# Fitting a helical minibinder to a kinase-like protein

The starting design was a 69-residue minibinder that laid two helices across the surface of its target, a kinase-like protein.

Target sequence: MPPTLHLPVGLPGSGKTTLARQLEQEHAALRLSPDEWMLPLFGAGDVDGKRDVLERQLLWGVAARALSLGVSVVLDYGLWSREERALYRERVRTLGVRAELHVLDVPLDELWRRLEERNRNLPPDTFPVTRAELEEWDGWFQRPDAAELAQWAELR

Starting binder sequence: MKNLTKSEREVNQKIALRLMKALQKSLAEKFKKHPGYSSEERAEIIREELEKLKKEMIAEQKRELKKRR

Structure prediction before any mutation:
Amino acid sequence: MPPTLHLPVGLPGSGKTTLARQLEQEHAALRLSPDEWMLPLFGAGDVDGKRDVLERQLLWGVAARALSLGVSVVLDYGLWSREERALYRERVRTLGVRAELHVLDVPLDELWRRLEERNRNLPPDTFPVTRAELEEWDGWFQRPDAAELAQWAELR
Amino acid sequence: MKNLTKSEREVNQKIALRLMKALQKSLAEKFKKHPGYSSEERAEIIREELEKLKKEMIAEQKRELKKRR
């Protein structure tokens, strides 16, 4: 069975990391999360383009190696940008492996309801989120359209 | 690592890129030498090696920043 690159997509509060951990267990996959590396290496969640370097170079290097060795991978990245998702489609084509996009498109008010509760009992390595921040990020989220989803279907 | 300057973050990036590239080569050789591992075993080995590498990166970064401060 060829390995699969799993790409969960969603805003904070969407259940992305929960899904990513489920995929890791279900497929005996390697989950890669930039949040686990940014603070130890660079002292912040994102600074001076270091999150892009971590995601696209450091963690991708390991992801590509794992995939070439028959190990499925979960990129627990967020993947709000169409440009970023297109990059991974090309990388998957270059490697000759499978890919699955897992879109968690939760309505803004439900995301806020979940995040209000989470802010009261903040998990380790997380930050509280304001309603205004969530609205801004919702505006940045370039949701996959039907044409993009068809491209992902070709890589299954 | 709190209170890093921009220059110190560039140093940390270089260390991380070098050590990660070395790990990629080491993993390729390990699994070529031991082709009988299952996919699950390979995933666990890679996960363990990444945790060791993260600790090594942090330690090397701290040593290098002490030299420069």

The binder's first helix ran from the target's Phe42 and Lys50, past Leu58 and Val62, to Arg65 and Leu69. Its second helix came back over the target's Val71, Leu30, Trp37 and Pro40. All the structures and outcomes here came from computer prediction, so real binding may differ.

## Round 1: Position 27

Changing the binder's leucine 27 to valine was predicted to be very helpful. Leucine had rested against the target's Arg65, whereas the shorter valine only grazed Leu69. Nearby, the binder's Gln24 lost a backbone hydrogen bond to the target's Arg65 but gained packing against that residue and Val62. These small rearrangements did not clearly explain so large a gain. The valine variant became the running best.

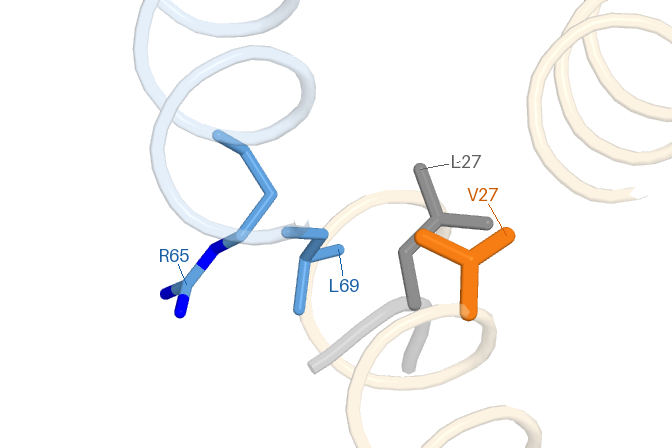
Leucine 27 to valine, with the old side chain in gray, the new one in orange and the target's Arg65 and Leu69 in blue. Here and below, any dashes link polar atoms that lie close in one sampled model; a bond that most other predictions lack is treated as absent in the text.

## Round 2: Positions 13 and 17

With glutamine 13 to glutamate and leucine 17 to arginine, the binder ranked higher. Glu13 kept the packing on the target's Phe42 and Val53 and turned a hydrogen bond with Lys50 into a salt bridge. Arg17 still lay against the target's Leu58 and added a hydrogen bond to Gln57. Either could have helped, since each added polar complementarity while preserving nonpolar contact. Both were carried forward.

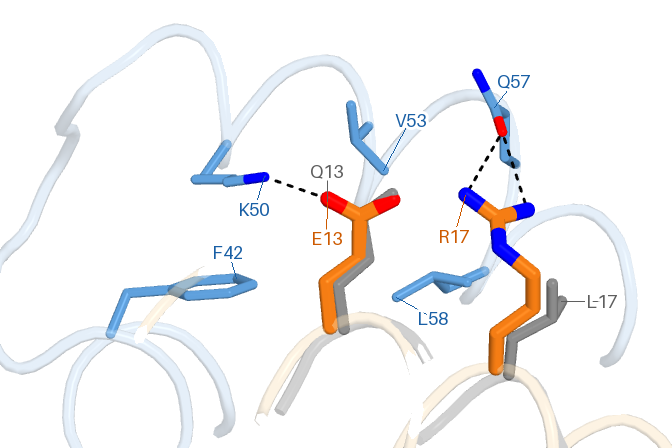
Glutamine 13 to glutamate and leucine 17 to arginine, with the target's Phe42, Lys50, Val53, Gln57 and Leu58.

## Round 3: Positions 17 and 54

Arginine 17 to lysine, together with lysine 54 to glutamate, was predicted to be severely damaging. The model could no longer place the binder reliably. In the running best, Lys54 lay on the target's Trp37 and hydrogen-bonded to the backbone of Glu36. Glutamate could not donate that bond and would bring negative charge near an acidic residue, a plausible cause, though the loss of Arg17 may have contributed.

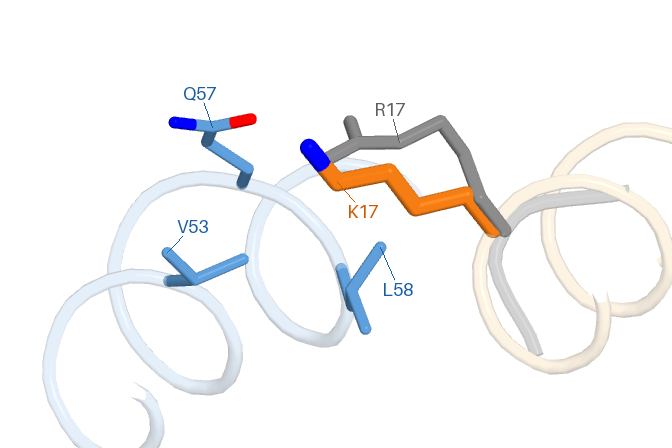
Arginine 17 to lysine, overlaid on the earlier design's pose, with the target's Val53, Gln57 and Leu58.

## Round 4: Position 42

A single substitution, arginine 42 to glutamate, ranked far lower and left the binding arrangement uncertain. The arginine had hydrogen-bonded to the backbone of the target's Leu69 and leaned on Val71. A backbone carbonyl needs a donor, which arginine supplies and glutamate does not, so the binder probably lost an anchor.

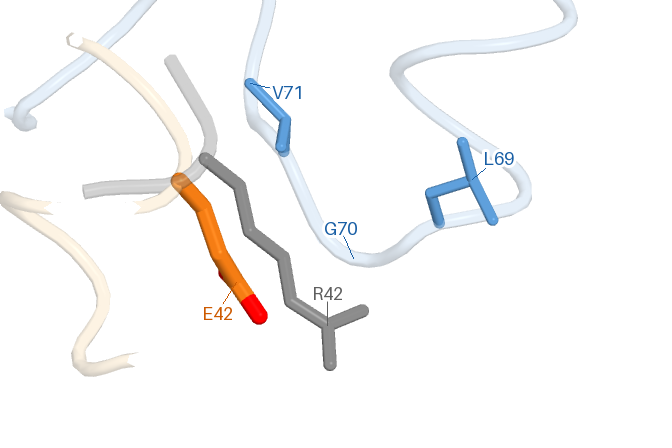
Arginine 42 to glutamate, superimposed on the earlier design's pose, with the target's Leu69, Gly70 and Val71.

## Round 5: Positions 17 and 53

The pairing of arginine 17 to glutamine with leucine 53 to alanine was predicted to be tolerated. Gln17 kept the contact with the target's Leu58 but not the hydrogen bond to Gln57, and Ala53 no longer reached the target's Trp37. Neither lost interaction seemed essential, which cast more suspicion on Glu54 in round 3. The running best stayed unchanged.

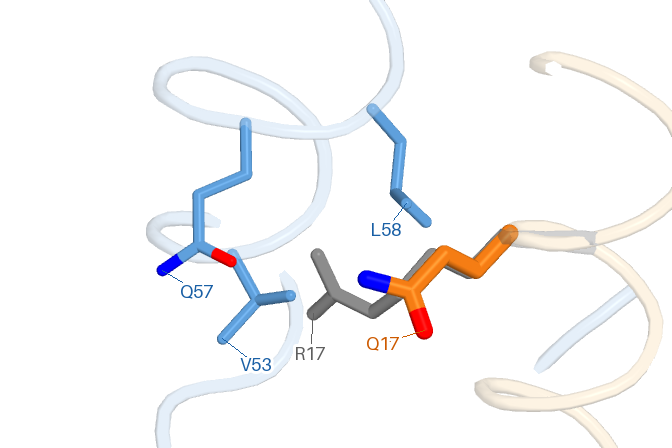
Arginine 17 to glutamine, with the target's Val53, Gln57 and Leu58.

## Round 6: Positions 50 and 53

Leucine 50 to phenylalanine and leucine 53 to glutamine were together predicted to be very harmful. Leu50 had sat among the target's Leu30, Trp37 and Val62; the phenylalanine kept Trp37 and Val62 but traded Leu30 for Leu32. Gln53 made no lasting contact with the target. Since position 53 had accepted alanine, a poor fit of the rigid ring seemed the likelier cause, though it was not tested alone.

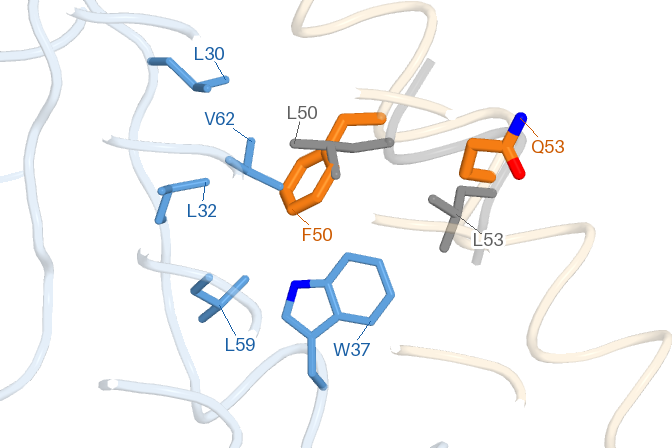
Leucine 50 to phenylalanine and leucine 53 to glutamine, with the target's Leu30, Leu32, Trp37, Leu59 and Val62.

## Round 7: Positions 16 and 28

The binder ranked lower with alanine 16 to tyrosine and alanine 28 to methionine. Tyr16 exchanged the target's Leu41 for Phe42, Lys50, Val53 and Leu58, and hydrogen-bonded to the backbone of Lys50 and Leu54. Meanwhile, the binder's Glu10 lost its salt bridge and Glu13 its packing, while Met28 gave up alanine's contacts with the target's Arg65 and Leu69. The added bulk appeared to displace useful interactions.

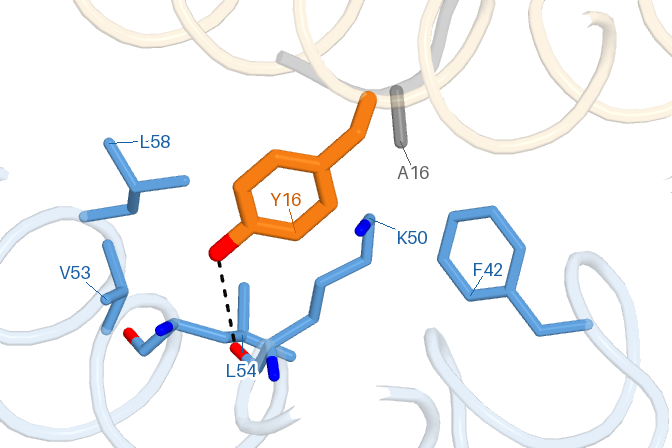
Alanine 16 to tyrosine, with the old binder overlaid on the new pose, beside the target's Phe42, Lys50, Val53, Leu54 and Leu58.

## Round 8: Positions 24 and 53

Glutamine 24 to leucine, alongside leucine 53 to tyrosine, was predicted to be harmless. Leu24 covered the target's Gly61, Val62 and Arg65 as glutamine had, and its backbone hydrogen-bonded to Arg65. This suggested that packing mattered more there than the amide group. Tyr53 had no consistent partner on the target. Neither substitution was kept.

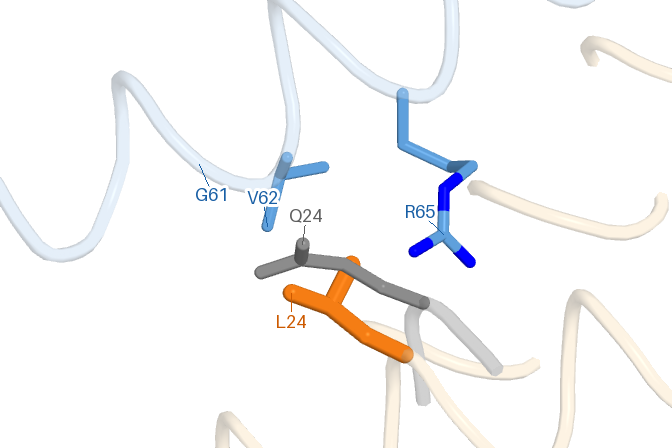
Glutamine 24 to leucine, with the target's Gly61, Val62 and Arg65.

## Round 9: Position 1

Replacing methionine 1 with arginine left the ranking about level. The methionine had only brushed the target's Leu39, Pro40, Phe42 and Gly43, and the arginine found no stable contact. The tip of the chain apparently contributed little, and the running best kept its methionine.

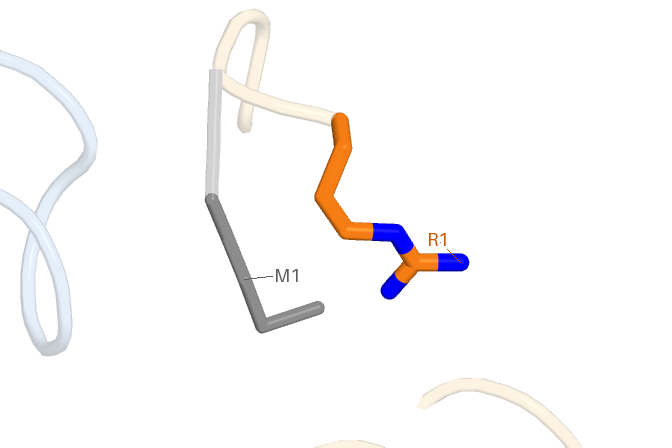
Methionine 1 to arginine, with the old binder overlaid on the new pose and no target residue near enough to show.

## Round 10: Position 9

Arginine 9 to aspartate was predicted to be damaging. Arginine had stretched across the target's Phe42 and Val47 and formed a salt bridge with Asp48. The short aspartate retained only Phe42. This site seemed to favor both length and positive charge: a hydrocarbon stem for the nonpolar residues and a basic tip for the acid.

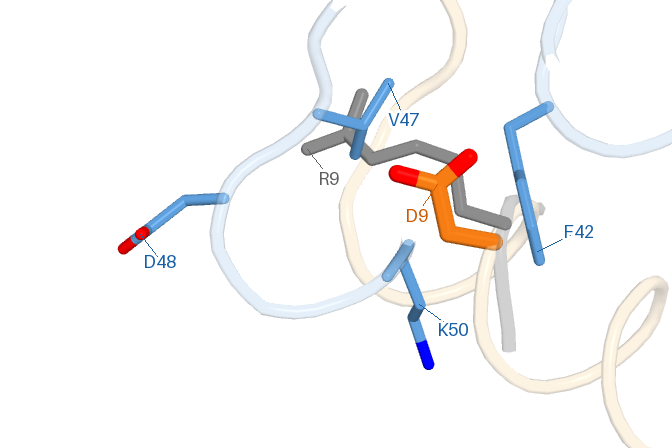
Arginine 9 to aspartate, with the target's Phe42, Val47, Asp48 and Lys50.

## Round 11: Positions 17 and 24

Arginine 17 to glutamate plus glutamine 24 to glutamate ranked much lower. Neither glutamate held a contact with the target, and the binder's Glu10 lost its salt bridge to the target's Lys50. Both positions had accepted neutral replacements, so negative charge beside the target's nonpolar Leu58 and Val62 may have been the problem, even with Arg65 nearby.

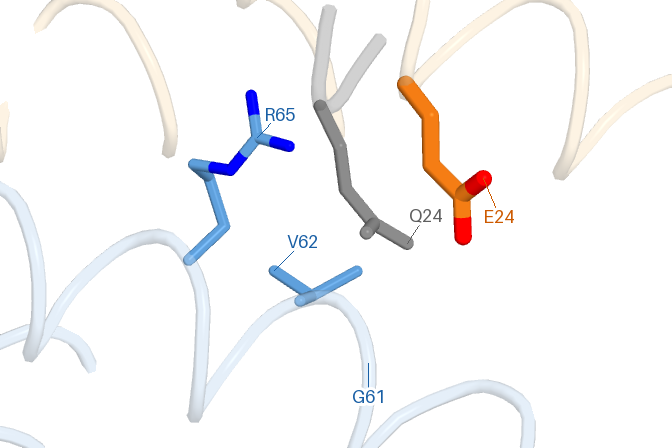
Glutamine 24 to glutamate, with the target's Gly61, Val62 and Arg65.

## Round 12: Positions 4 and 27

Combining leucine 4 to lysine with valine 27 to threonine was predicted to be highly damaging. Lys4 lost leucine's packing on the target's Phe42, and Thr27 only skimmed Arg65. The whole binder shifted, with its Arg9 leaving the target's Asp48 for Asp52 and its Glu8 approaching the like-charged Asp48. Both substitutions made nonpolar positions polar, and either could have unsettled the pose.

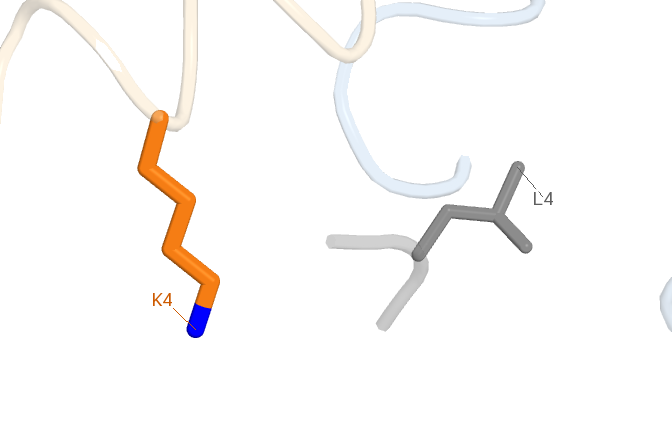
Leucine 4 to lysine, with the old binder superimposed on the new pose and no target residue within drawing range.

## Round 13: Positions 31 and 43

The ranking fell sharply with phenylalanine 31 to tyrosine and alanine 43 to glutamine. Tyr31 stayed on the target's Leu69. Gln43 pressed against the target's Ala28, Ala29 and Val71, which alanine had scarcely reached, and hydrogen-bonded to the backbone of Ala29. The binder's Arg47 lost its own bond to that backbone, so glutamine may have crowded it out, though the tyrosine could not be excluded.

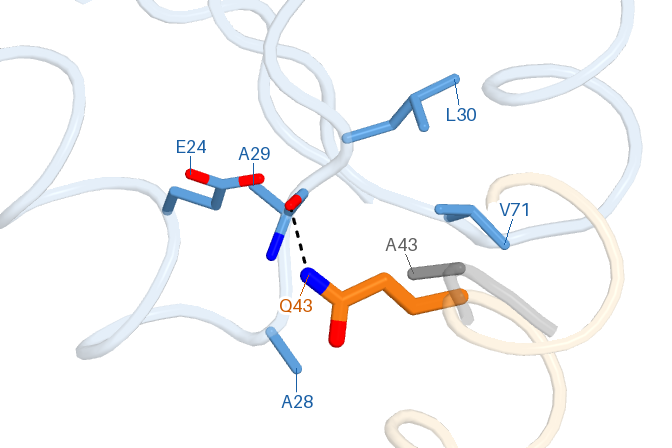
Alanine 43 to glutamine, with the target's Glu24, Ala28, Ala29, Leu30 and Val71.

## Round 14: Position 57

On its own, methionine 57 to lysine was predicted to be harmful. Methionine had covered the target's Trp37 and Leu41; lysine kept Leu41 and hydrogen-bonded to the backbone of Pro40, but let go of Trp37. The binder's Lys54 also lost its backbone bond to the target's Glu36, and Ile58 its packing on Pro40. The new bond apparently could not make up for disturbing this nonpolar patch.

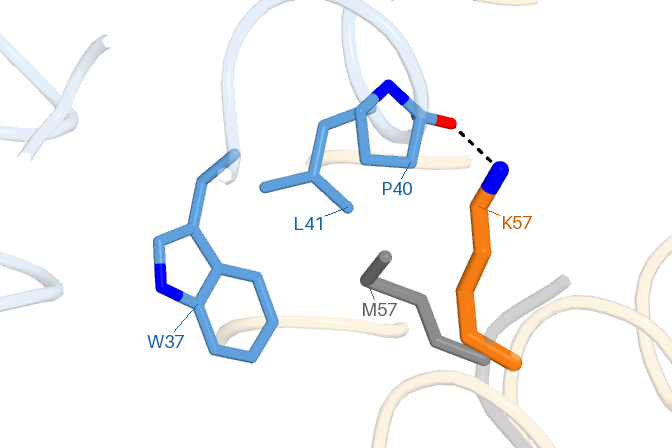
Methionine 57 to lysine, with the target's Trp37, Pro40 and Leu41.

## Round 15: Position 2

Lysine 2 to serine was predicted to be harmless. The lysine had no regular partner on the target, and the serine came only faintly into contact with Gly43. Like its neighbor at position 1, this binder residue seemed peripheral, and the substitution was not adopted.

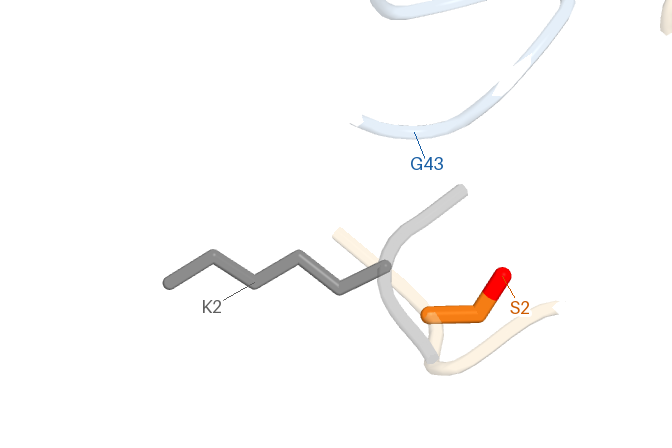
Lysine 2 to serine, with the target's Gly43.

## Round 16: Positions 6 and 27

Lysine 6 to proline with valine 27 to leucine was predicted to be tolerated, leaving the running best in place. Pro6 remained at the fringe of the target's Asp48, near the start of the binder's helix, where proline often fits. Leu27, like valine, lightly touched the target's Arg65 and Leu69. Reversing round 1 thus carried no evident cost here, so valine's advantage may have depended on the surrounding sequence.

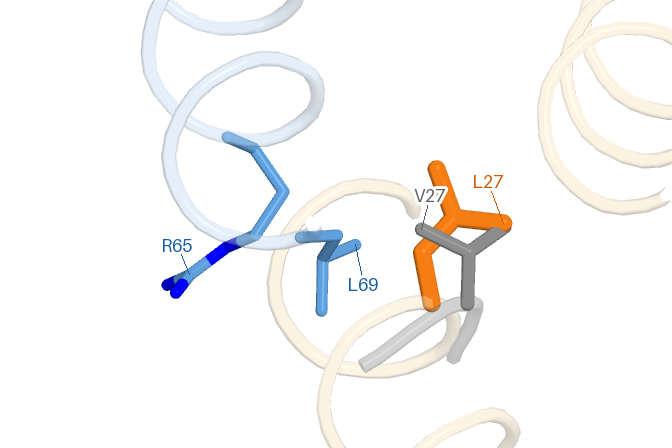
Valine 27 to leucine, with the target's Arg65 and Leu69.

## Round 17: Positions 4 and 46

A variant carrying leucine 4 to isoleucine and isoleucine 46 to leucine ranked far lower. Both residues kept their partners, with Ile4 adding the target's Gly43 and Leu46 adding Val71. Elsewhere, the binder's Lys54 lost its bond to the backbone of the target's Glu36, and Ile58 came away from Pro40. Altered branching may have nudged the second helix, but the contacts hardly accounted for the size of the drop.

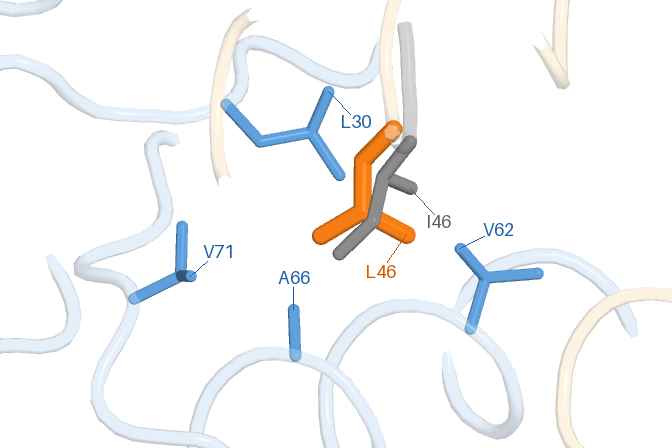
Isoleucine 46 to leucine, with the target's Leu30, Val62, Ala66 and Val71.

## Round 18: Positions 13 and 28

Glutamate 13 to serine and alanine 28 to glycine were jointly predicted to be very harmful. Ser13 touched the target's Phe42 and Lys50 but lost the salt bridge and the packing on Val53. Gly28 made only slight contact with the target's Leu69, and glycine tends to destabilize helices. The binder's Lys54 again lost its backbone bond to the target's Glu36. Either substitution could have driven the decline.

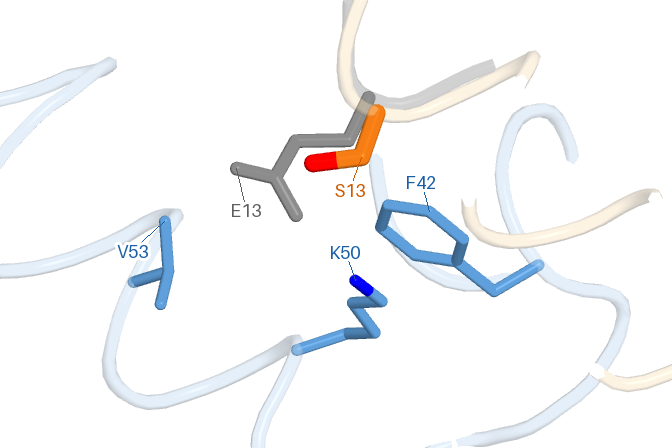
Glutamate 13 to serine, with the target's Phe42, Lys50 and Val53.

## What this target wants from a binder

The best design overall came from round 2 and carried leucine 27 to valine, glutamine 13 to glutamate and leucine 17 to arginine. It ranked far higher than the start, with a confidently predicted interface.

Final binder sequence: MKNLTKSEREVNEKIARRLMKALQKSVAEKFKKHPGYSSEERAEIIREELEKLKKEMIAEQKRELKKRR

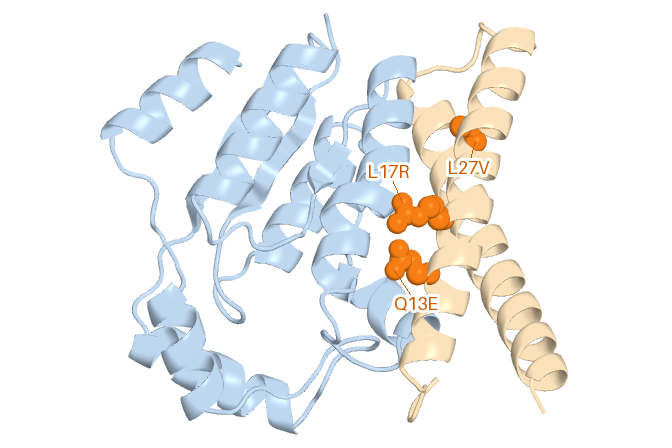
The final complex, with the target in pale blue, the binder in pale orange and the side chains that differ from the start as orange spheres.

The predictions favored a nonpolar center, with the binder's Met20, Ile46, Leu50 and Met57 covering the target's Leu30, Trp37, Leu41, Leu58, Val62 and Ala66, and its Leu4 resting on Phe42. Around that center, they favored matched charges: binder Arg9 for the target's Asp48, and binder Glu10 and Glu13 for its Lys50. Long, basic side chains at binder positions 42, 47 and 54 supplied hydrogen bonds to the target's backbone.

Binder positions 17 and 24 accepted more than one side chain that could pack, and position 27 took valine or, in one context, leucine. Positions 1, 2, 6 and 53 appeared permissive.

The clearest things to avoid, each tested alone, were acids at binder positions 9 and 42 and lysine at 57. Paired substitutions argued more tentatively against acids at 17, 24 and 54, extra bulk at 16, 28, 43 and 50, polar residues at 4 and 27, serine at 13, glycine at 28, and altered branching at 4 and 46. The predictions favored preserving the existing fit over adding contacts that disturbed it.